Minibinder design against the Ribonuclease P protein component from a Gammaproteobacteria bacterium

Target sequence: MALSVKHSIPSSSGFGHVLSKPEFKVNKGNYLIFAKQNSENIPRLGVSVRKADYKLATHRNIIKRRIKNSFMKRVSKFPAFDFVVLVKPGEQVKARDGLEVLWRDIEDLKVG

Starting binder sequence: MTYEEILEMIDEMEAVLERAKAFFERRGKENGLDKDIVEAIEVMLYMLDDLRDFVEEKKAEENQ

Predicted structure:
Amino acid sequence: MALSVKHSIPSSSGFGHVLSKPEFKVNKGNYLIFAKQNSENIPRLGVSVRKADYKLATHRNIIKRRIKNSFMKRVSKFPAFDFVVLVKPGEQVKARDGLEVLWRDIEDLKVG
Amino acid sequence: MTYEEILEMIDEMEAVLERAKAFFERRGKENGLDKDIVEAIEVMLYMLDDLRDFVEEKKAEENQ
């Protein structure tokens, strides 16, 4: 399931609003995830994959697409935060189940 | 300044940040402040890579 435009942080604006002052941070597996409440009243996602870590553009696009698809499958369970996923170098989990575990940990970080 | 020159500056900034990261990684095993600095540098490297993509996109649009 593709990431809809309304659930996407505009790439032209960058991710600085989340990354400079995040409200939540999760470092798990190959992912560093920052989150900050937004005024859009819907969850939104941004994904960053460094070229230095993954040389092939097609590989970076596959990684981003997997993250975006797994986010959309669970989007109804997320609070209205902007989430930015920074993908670290390393072995990527092949199965979508690995990403689902990650997102479940994020759901458990709900604003208390 | 040309897009190529801007891209070269981005590459230079990346090299500096990688050296700074390595310095704090070697030292940071002893305290949490160094760990926070390493993470901040890592975040900067991601943002720099995104900036490079933006500049390359603008370069491609102008060469149309």

All structures and binding outcomes here come from computational prediction, not from measurement.

Mutant 1. The binder edits M47Y/D50L are predicted to weaken binding sharply relative to the starting design. Originally, M47 rests against target L19 and D50 hydrogen-bonds to target S48. Leucine cannot make that bond, and tyrosine may be too bulky, but the mutant cannot be placed reliably enough to tell. The starting design remains the running best.

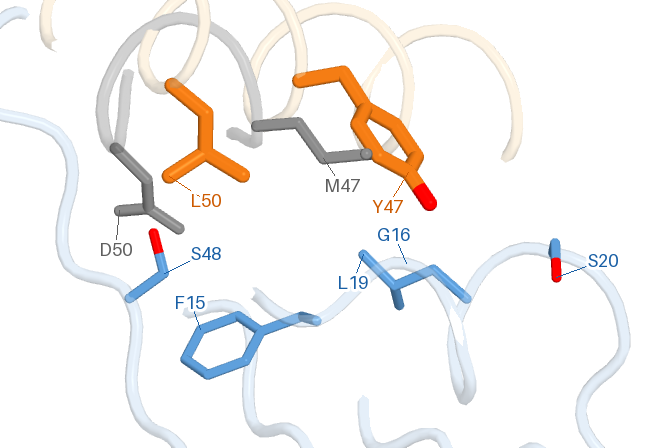
M47Y/D50L near target F15, L19 and S48, with old side chains gray, new ones orange and target residues blue. These views use one predicted model apiece and draw its polar contacts as dashes; the discussion ignores those that don't recur across predictions.

Mutant 2. With E39Q/L45A, predicted binding is weaker. Q39 hydrogen-bonds to target K25 and touches target L32, but lacks the salt bridge that E39 makes with K25. The smaller A45 still meets target R50, while binder E56 loses its salt bridge to target K51. Weaker charge pairing is a plausible cause, even though binder D49 gains a bridge to R50.

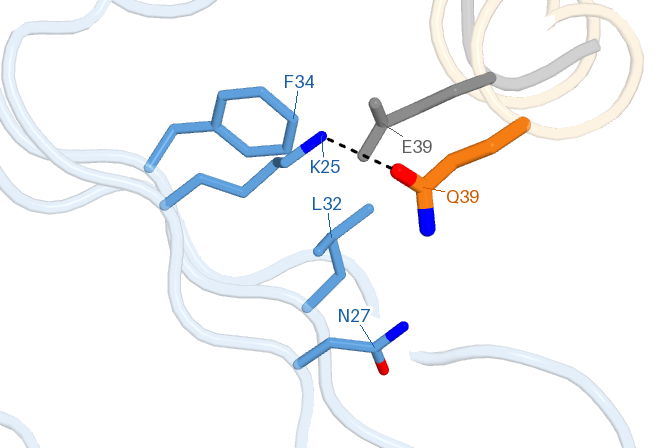
E39Q beside target K25, N27, L32 and F34.

Mutant 3. L45W/D49E is expected to reduce affinity greatly. In the running best, both L45 and D49 lie against target R50, and D49 hydrogen-bonds to the backbone of target K51. Enlarging both side chains may crowd this loop, though no dependable binding arrangement emerges to confirm it.

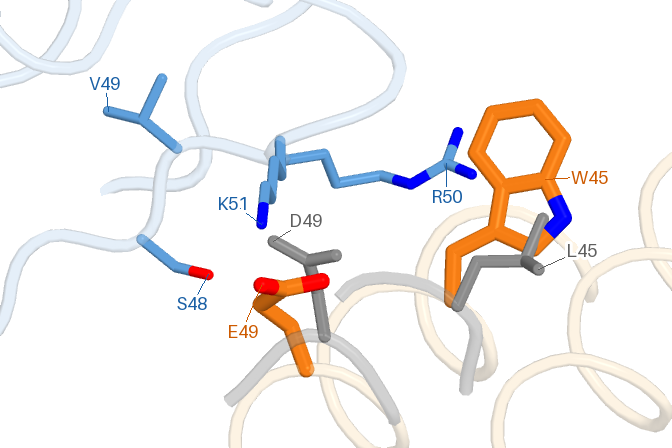
L45W/D49E beside target S48, V49, R50 and K51.

Mutant 4. For E18R/D49N, predicted binding is reduced. On the binder's first helix, R18 replaces a salt bridge to target R50 with a nearby positive charge. N49 preserves the contacts of D49. Binder E14 also loses its bridge to R50, while binder E42 gains one. Repulsion between the arginines is a likely contributor.

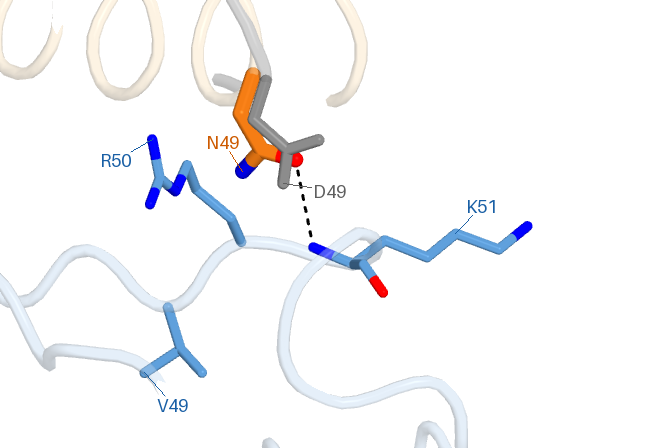
D49N beside target V49, R50 and K51.

Mutant 5. Y46H/F54R, both on the binder's second helix, is predicted to strengthen binding. H46 retains the tyrosine's packing against target S48, R50, L86 and V87 and its hydrogen bond to the V87 backbone, and adds a hydrogen bond to S48. F54 has no lasting target contact, whereas R54 donates hydrogen bonds to the backbone of target S11 and S12. Either gain could matter. Both edits are carried forward in the new running best.

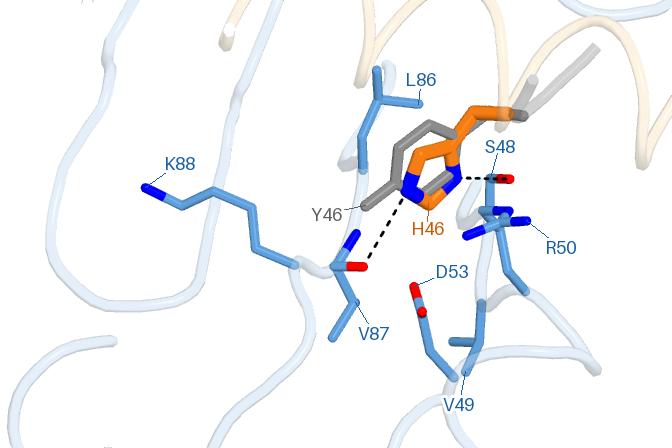
Y46H among target S48, R50, L86 and V87.

Mutant 6. E18Y/E39Q is expected to reduce affinity relative to mutant 5. Y18 offers target R50 a hydrogen bond in place of a salt bridge. Q39 keeps contact with target N27 and L32 but lets go of target K25. These basic target residues appear to prefer acidic partners to neutral ones, although the two edits cannot be separated.

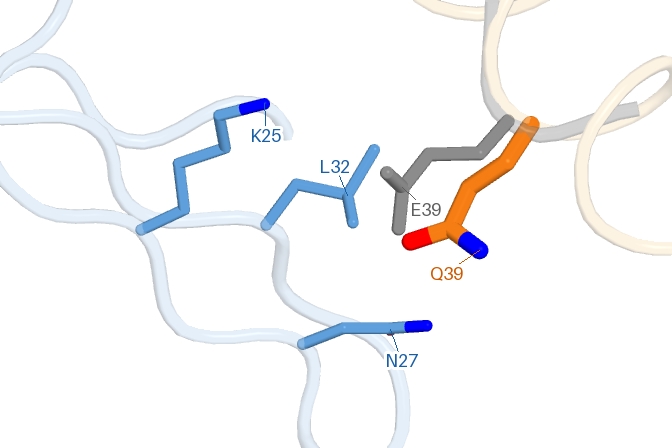
E39Q beside target K25, N27 and L32.

Mutant 7. Predicted binding is much weaker with L45D/R54I. D45 stays against target R50 and forms a salt bridge to it, but binder E18 loses its own, so one acid seems merely to replace another. I54 only grazes target S11 and G14, and its hydrocarbon side chain cannot supply the hydrogen bonds that R54 makes to the target backbone.

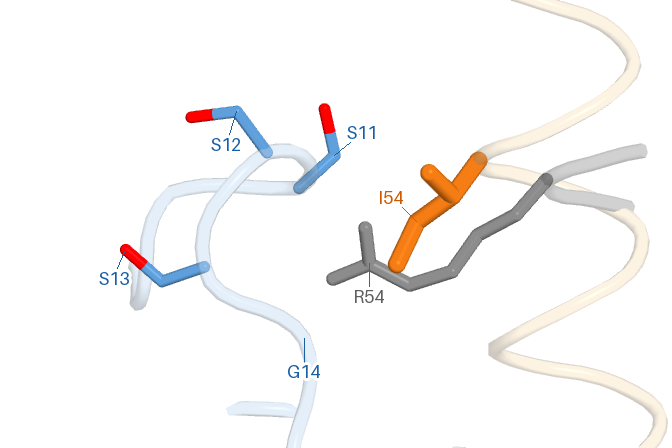
R54I beside target S11, S12, S13 and G14.

Mutant 8. V43Y/H46R is predicted to weaken binding severely. In the running best, V43 sits against a hydrophobic patch formed by target L19, F34 and L86, and H46 is nestled beside target S48 and R50. Tyrosine may overfill the patch, and arginine may be repelled by R50. Both ideas are tentative, since the modelled complex is unreliable.

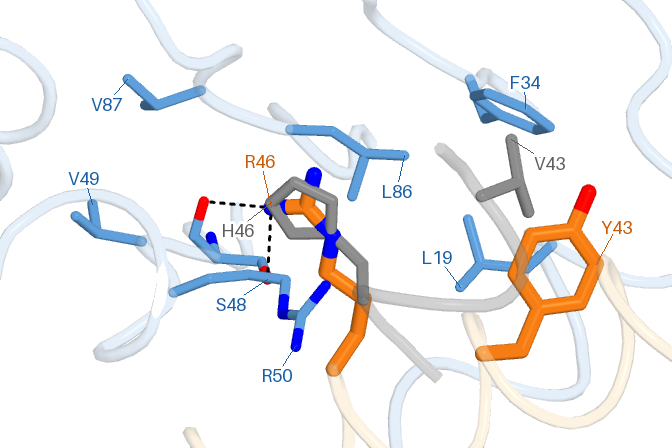
V43Y/H46R among target L19, F34, S48, R50 and L86.

Mutant 9. With E18F/E39K, predicted binding is greatly reduced. The edits remove the acids that pair with target R50 and K25, respectively, and lysine brings a positive charge to a site facing K25. Electrostatic mismatch is a reasonable guess, but there is no trustworthy placement from which to read new contacts.

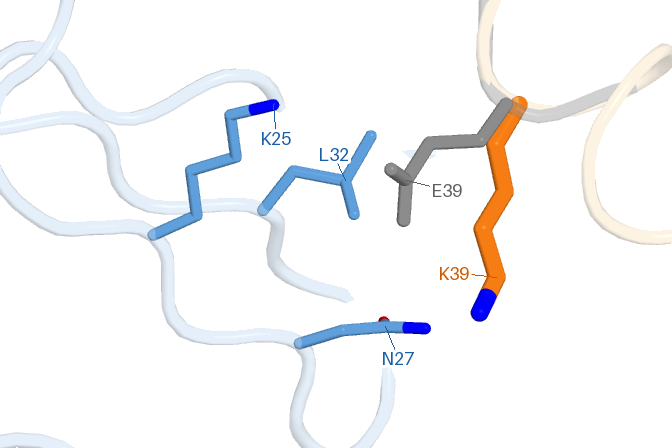
E39K beside target K25, N27 and L32.

Mutant 10. E42F is expected to enhance affinity. E42 lies against target L32 and K88, close to the like charge of target D53. F42 removes that charge and extends the packing to target L86. The ring probably suits the leucines and the hydrocarbon stem of K88 better than an acid does. Elsewhere, binder D49 gains a salt bridge to target R50 and binder D50 engages target G14 and F15, while binder H46 releases target V87. E42F joins the running best.

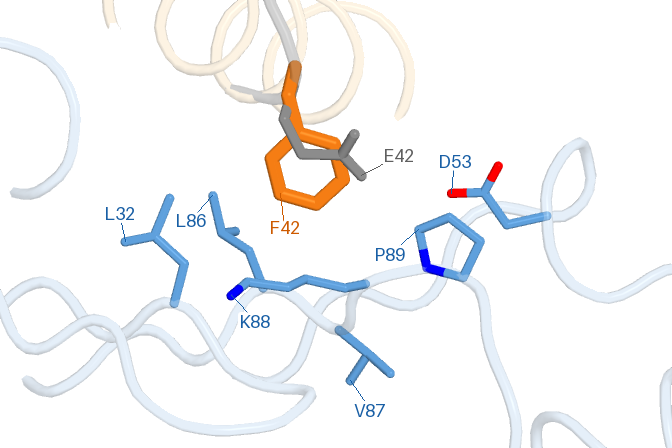
E42F among target L32, D53, L86 and K88.

Mutant 11. E14D leaves predicted binding essentially unchanged from mutant 10. The shorter acid still forms a salt bridge with target R50, and a new hydrogen bond from binder E57 to target S11 brings no evident benefit. The edit is not kept.

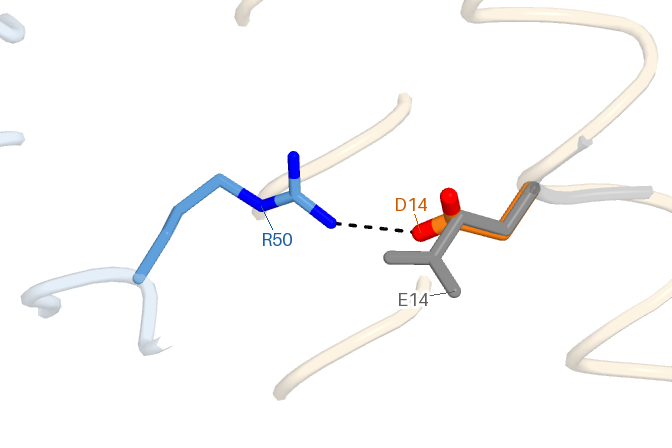
E14D beside target R50.

Mutant 12. H46K/D50V is predicted to weaken binding substantially. K46 keeps a hydrogen bond to target S48 and touches target F15, but gives up the histidine's packing against target R50 and L86. V50 makes no persistent contact, whereas D50 lies against target G14 and F15 and hydrogen-bonds to the F15 backbone. Binder R54 also loses its bond to target S12, suggesting that this end of the interface loosens.

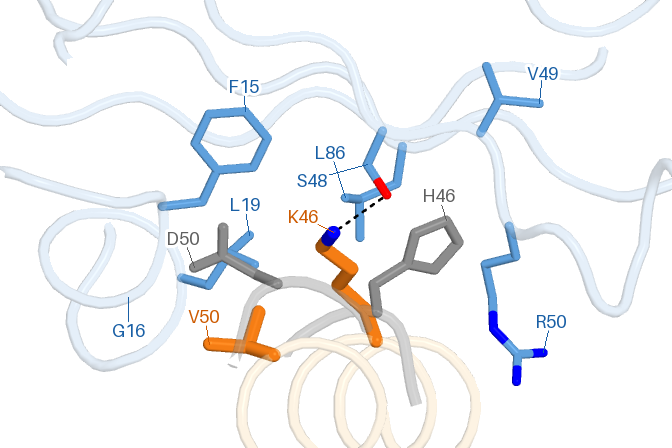
H46K/D50V near target F15, S48, R50 and L86.

Mutant 13. Predicted binding is weaker for E39V. Valine barely reaches target N27 and L32, and forfeits both the salt bridge to target K25 and the hydrogen bond to N27. This lone edit shows that position 39 matters and, together with the glutamine and lysine variants, points to a need for a long acidic side chain.

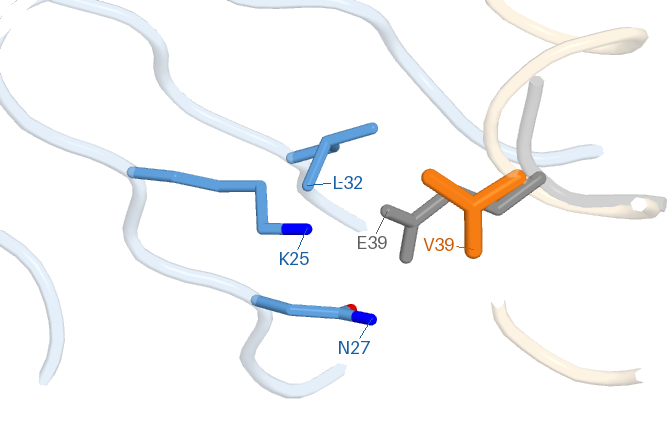
E39V beside target K25, N27 and L32.

Mutant 14. V43Y/L45D is expected to reduce affinity considerably. Y43 touches target L19 instead of target F34 and L86, as though too large for the valine's place. D45 lies against target R50 without forming a salt bridge, and binder E18 and D49 both lose theirs to that arginine. New contacts with target V87 and K51 evidently do not compensate.

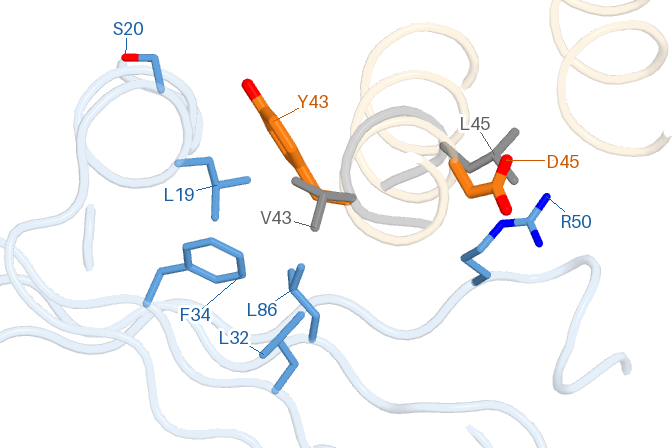
V43Y/L45D near target L19, F34, R50 and L86.

Mutant 15. With E14P/F42Y, predicted binding is reduced. P14 loses the salt bridge to target R50, and proline may also distort the binder's first helix. Y42 gains contact with target P89 and hydrogen bonds to the backbone of target V87 and K88, but leaves target L32. Binder V43 also parts from target L86. Either helix strain or poorer hydrophobic packing could be responsible.

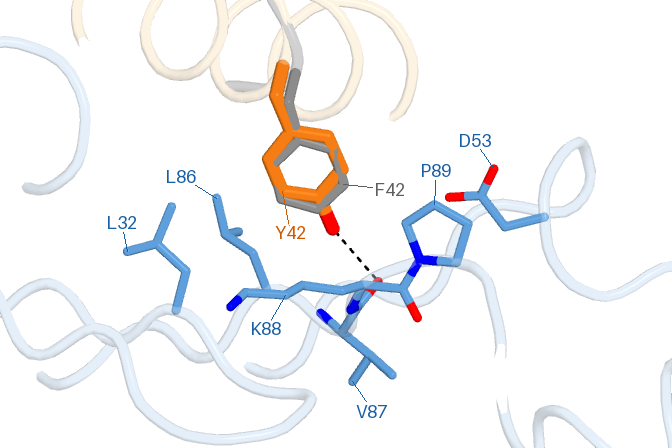
F42Y among target L32, L86, V87, K88 and P89.

Mutant 16. E57S makes no appreciable difference to predicted binding. E57 only brushes target S11, and S57 has no consistent contact, so this position appears peripheral. Mutant 10 remains the running best.

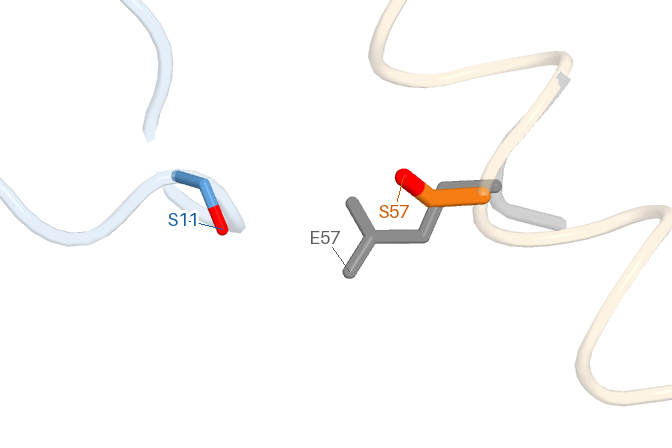
E57S near target S11.

Mutant 17. Predicted binding is improved by E14I/M44R. I14 gives up the salt bridge to target R50 and scarcely touches it, while neither M44 nor R44 holds a contact with the target. The contacts do not explain the gain, and neither edit can be credited alone. Both are kept.

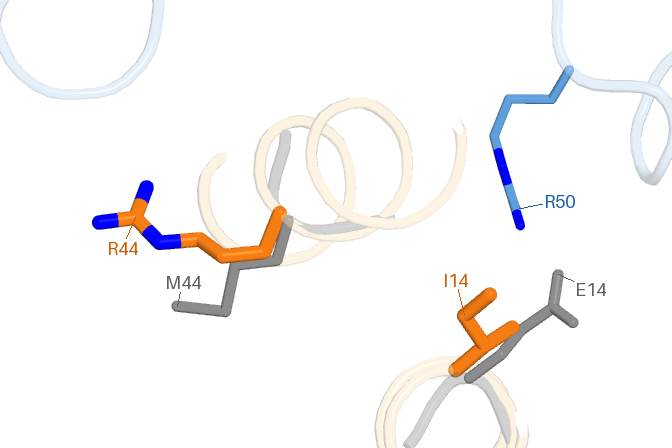
E14I/M44R, with target R50 shown.

Mutant 17 is the best design overall. It carries E14I/E42F/M44R/Y46H/F54R, has a confidently modelled interface, and is predicted to bind much more strongly than the starting design.

Final binder sequence: MTYEEILEMIDEMIAVLERAKAFFERRGKENGLDKDIVEAIFVRLHMLDDLRDRVEEKKAEENQ

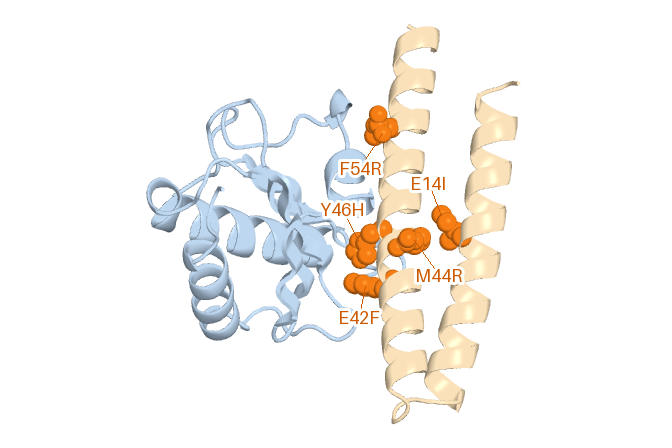
The final complex, with the target pale blue, the binder pale orange and side chains that differ from the start as orange spheres.

The predictions favor a binder whose second helix combines hydrophobic packing with well-placed polar groups. Phenylalanine at binder position 42 covers target L32, L86, K88 and P89, a compact valine at 43 meets target F34 and L86, and methionine at 47 meets target L19 and S20. Around target R50, the favored arrangement is leucine at 45 with acids at 18 and 49, while the acid at 14 is dispensable. Glutamate at 39 pairs with target K25 and N27. Hydrogen bonds come from histidine at 46 to target S48, and from aspartate at 50 and arginine at 54 to the backbone of target F15 and S12, respectively.

The predictions argue against losing the acid at binder position 39. More tentatively, because these edits come in pairs, they disfavor replacing the acid at 18, tyrosine at 43, aspartate or tryptophan at 45, lysine or arginine at 46, and hydrophobic side chains at 50 or 54.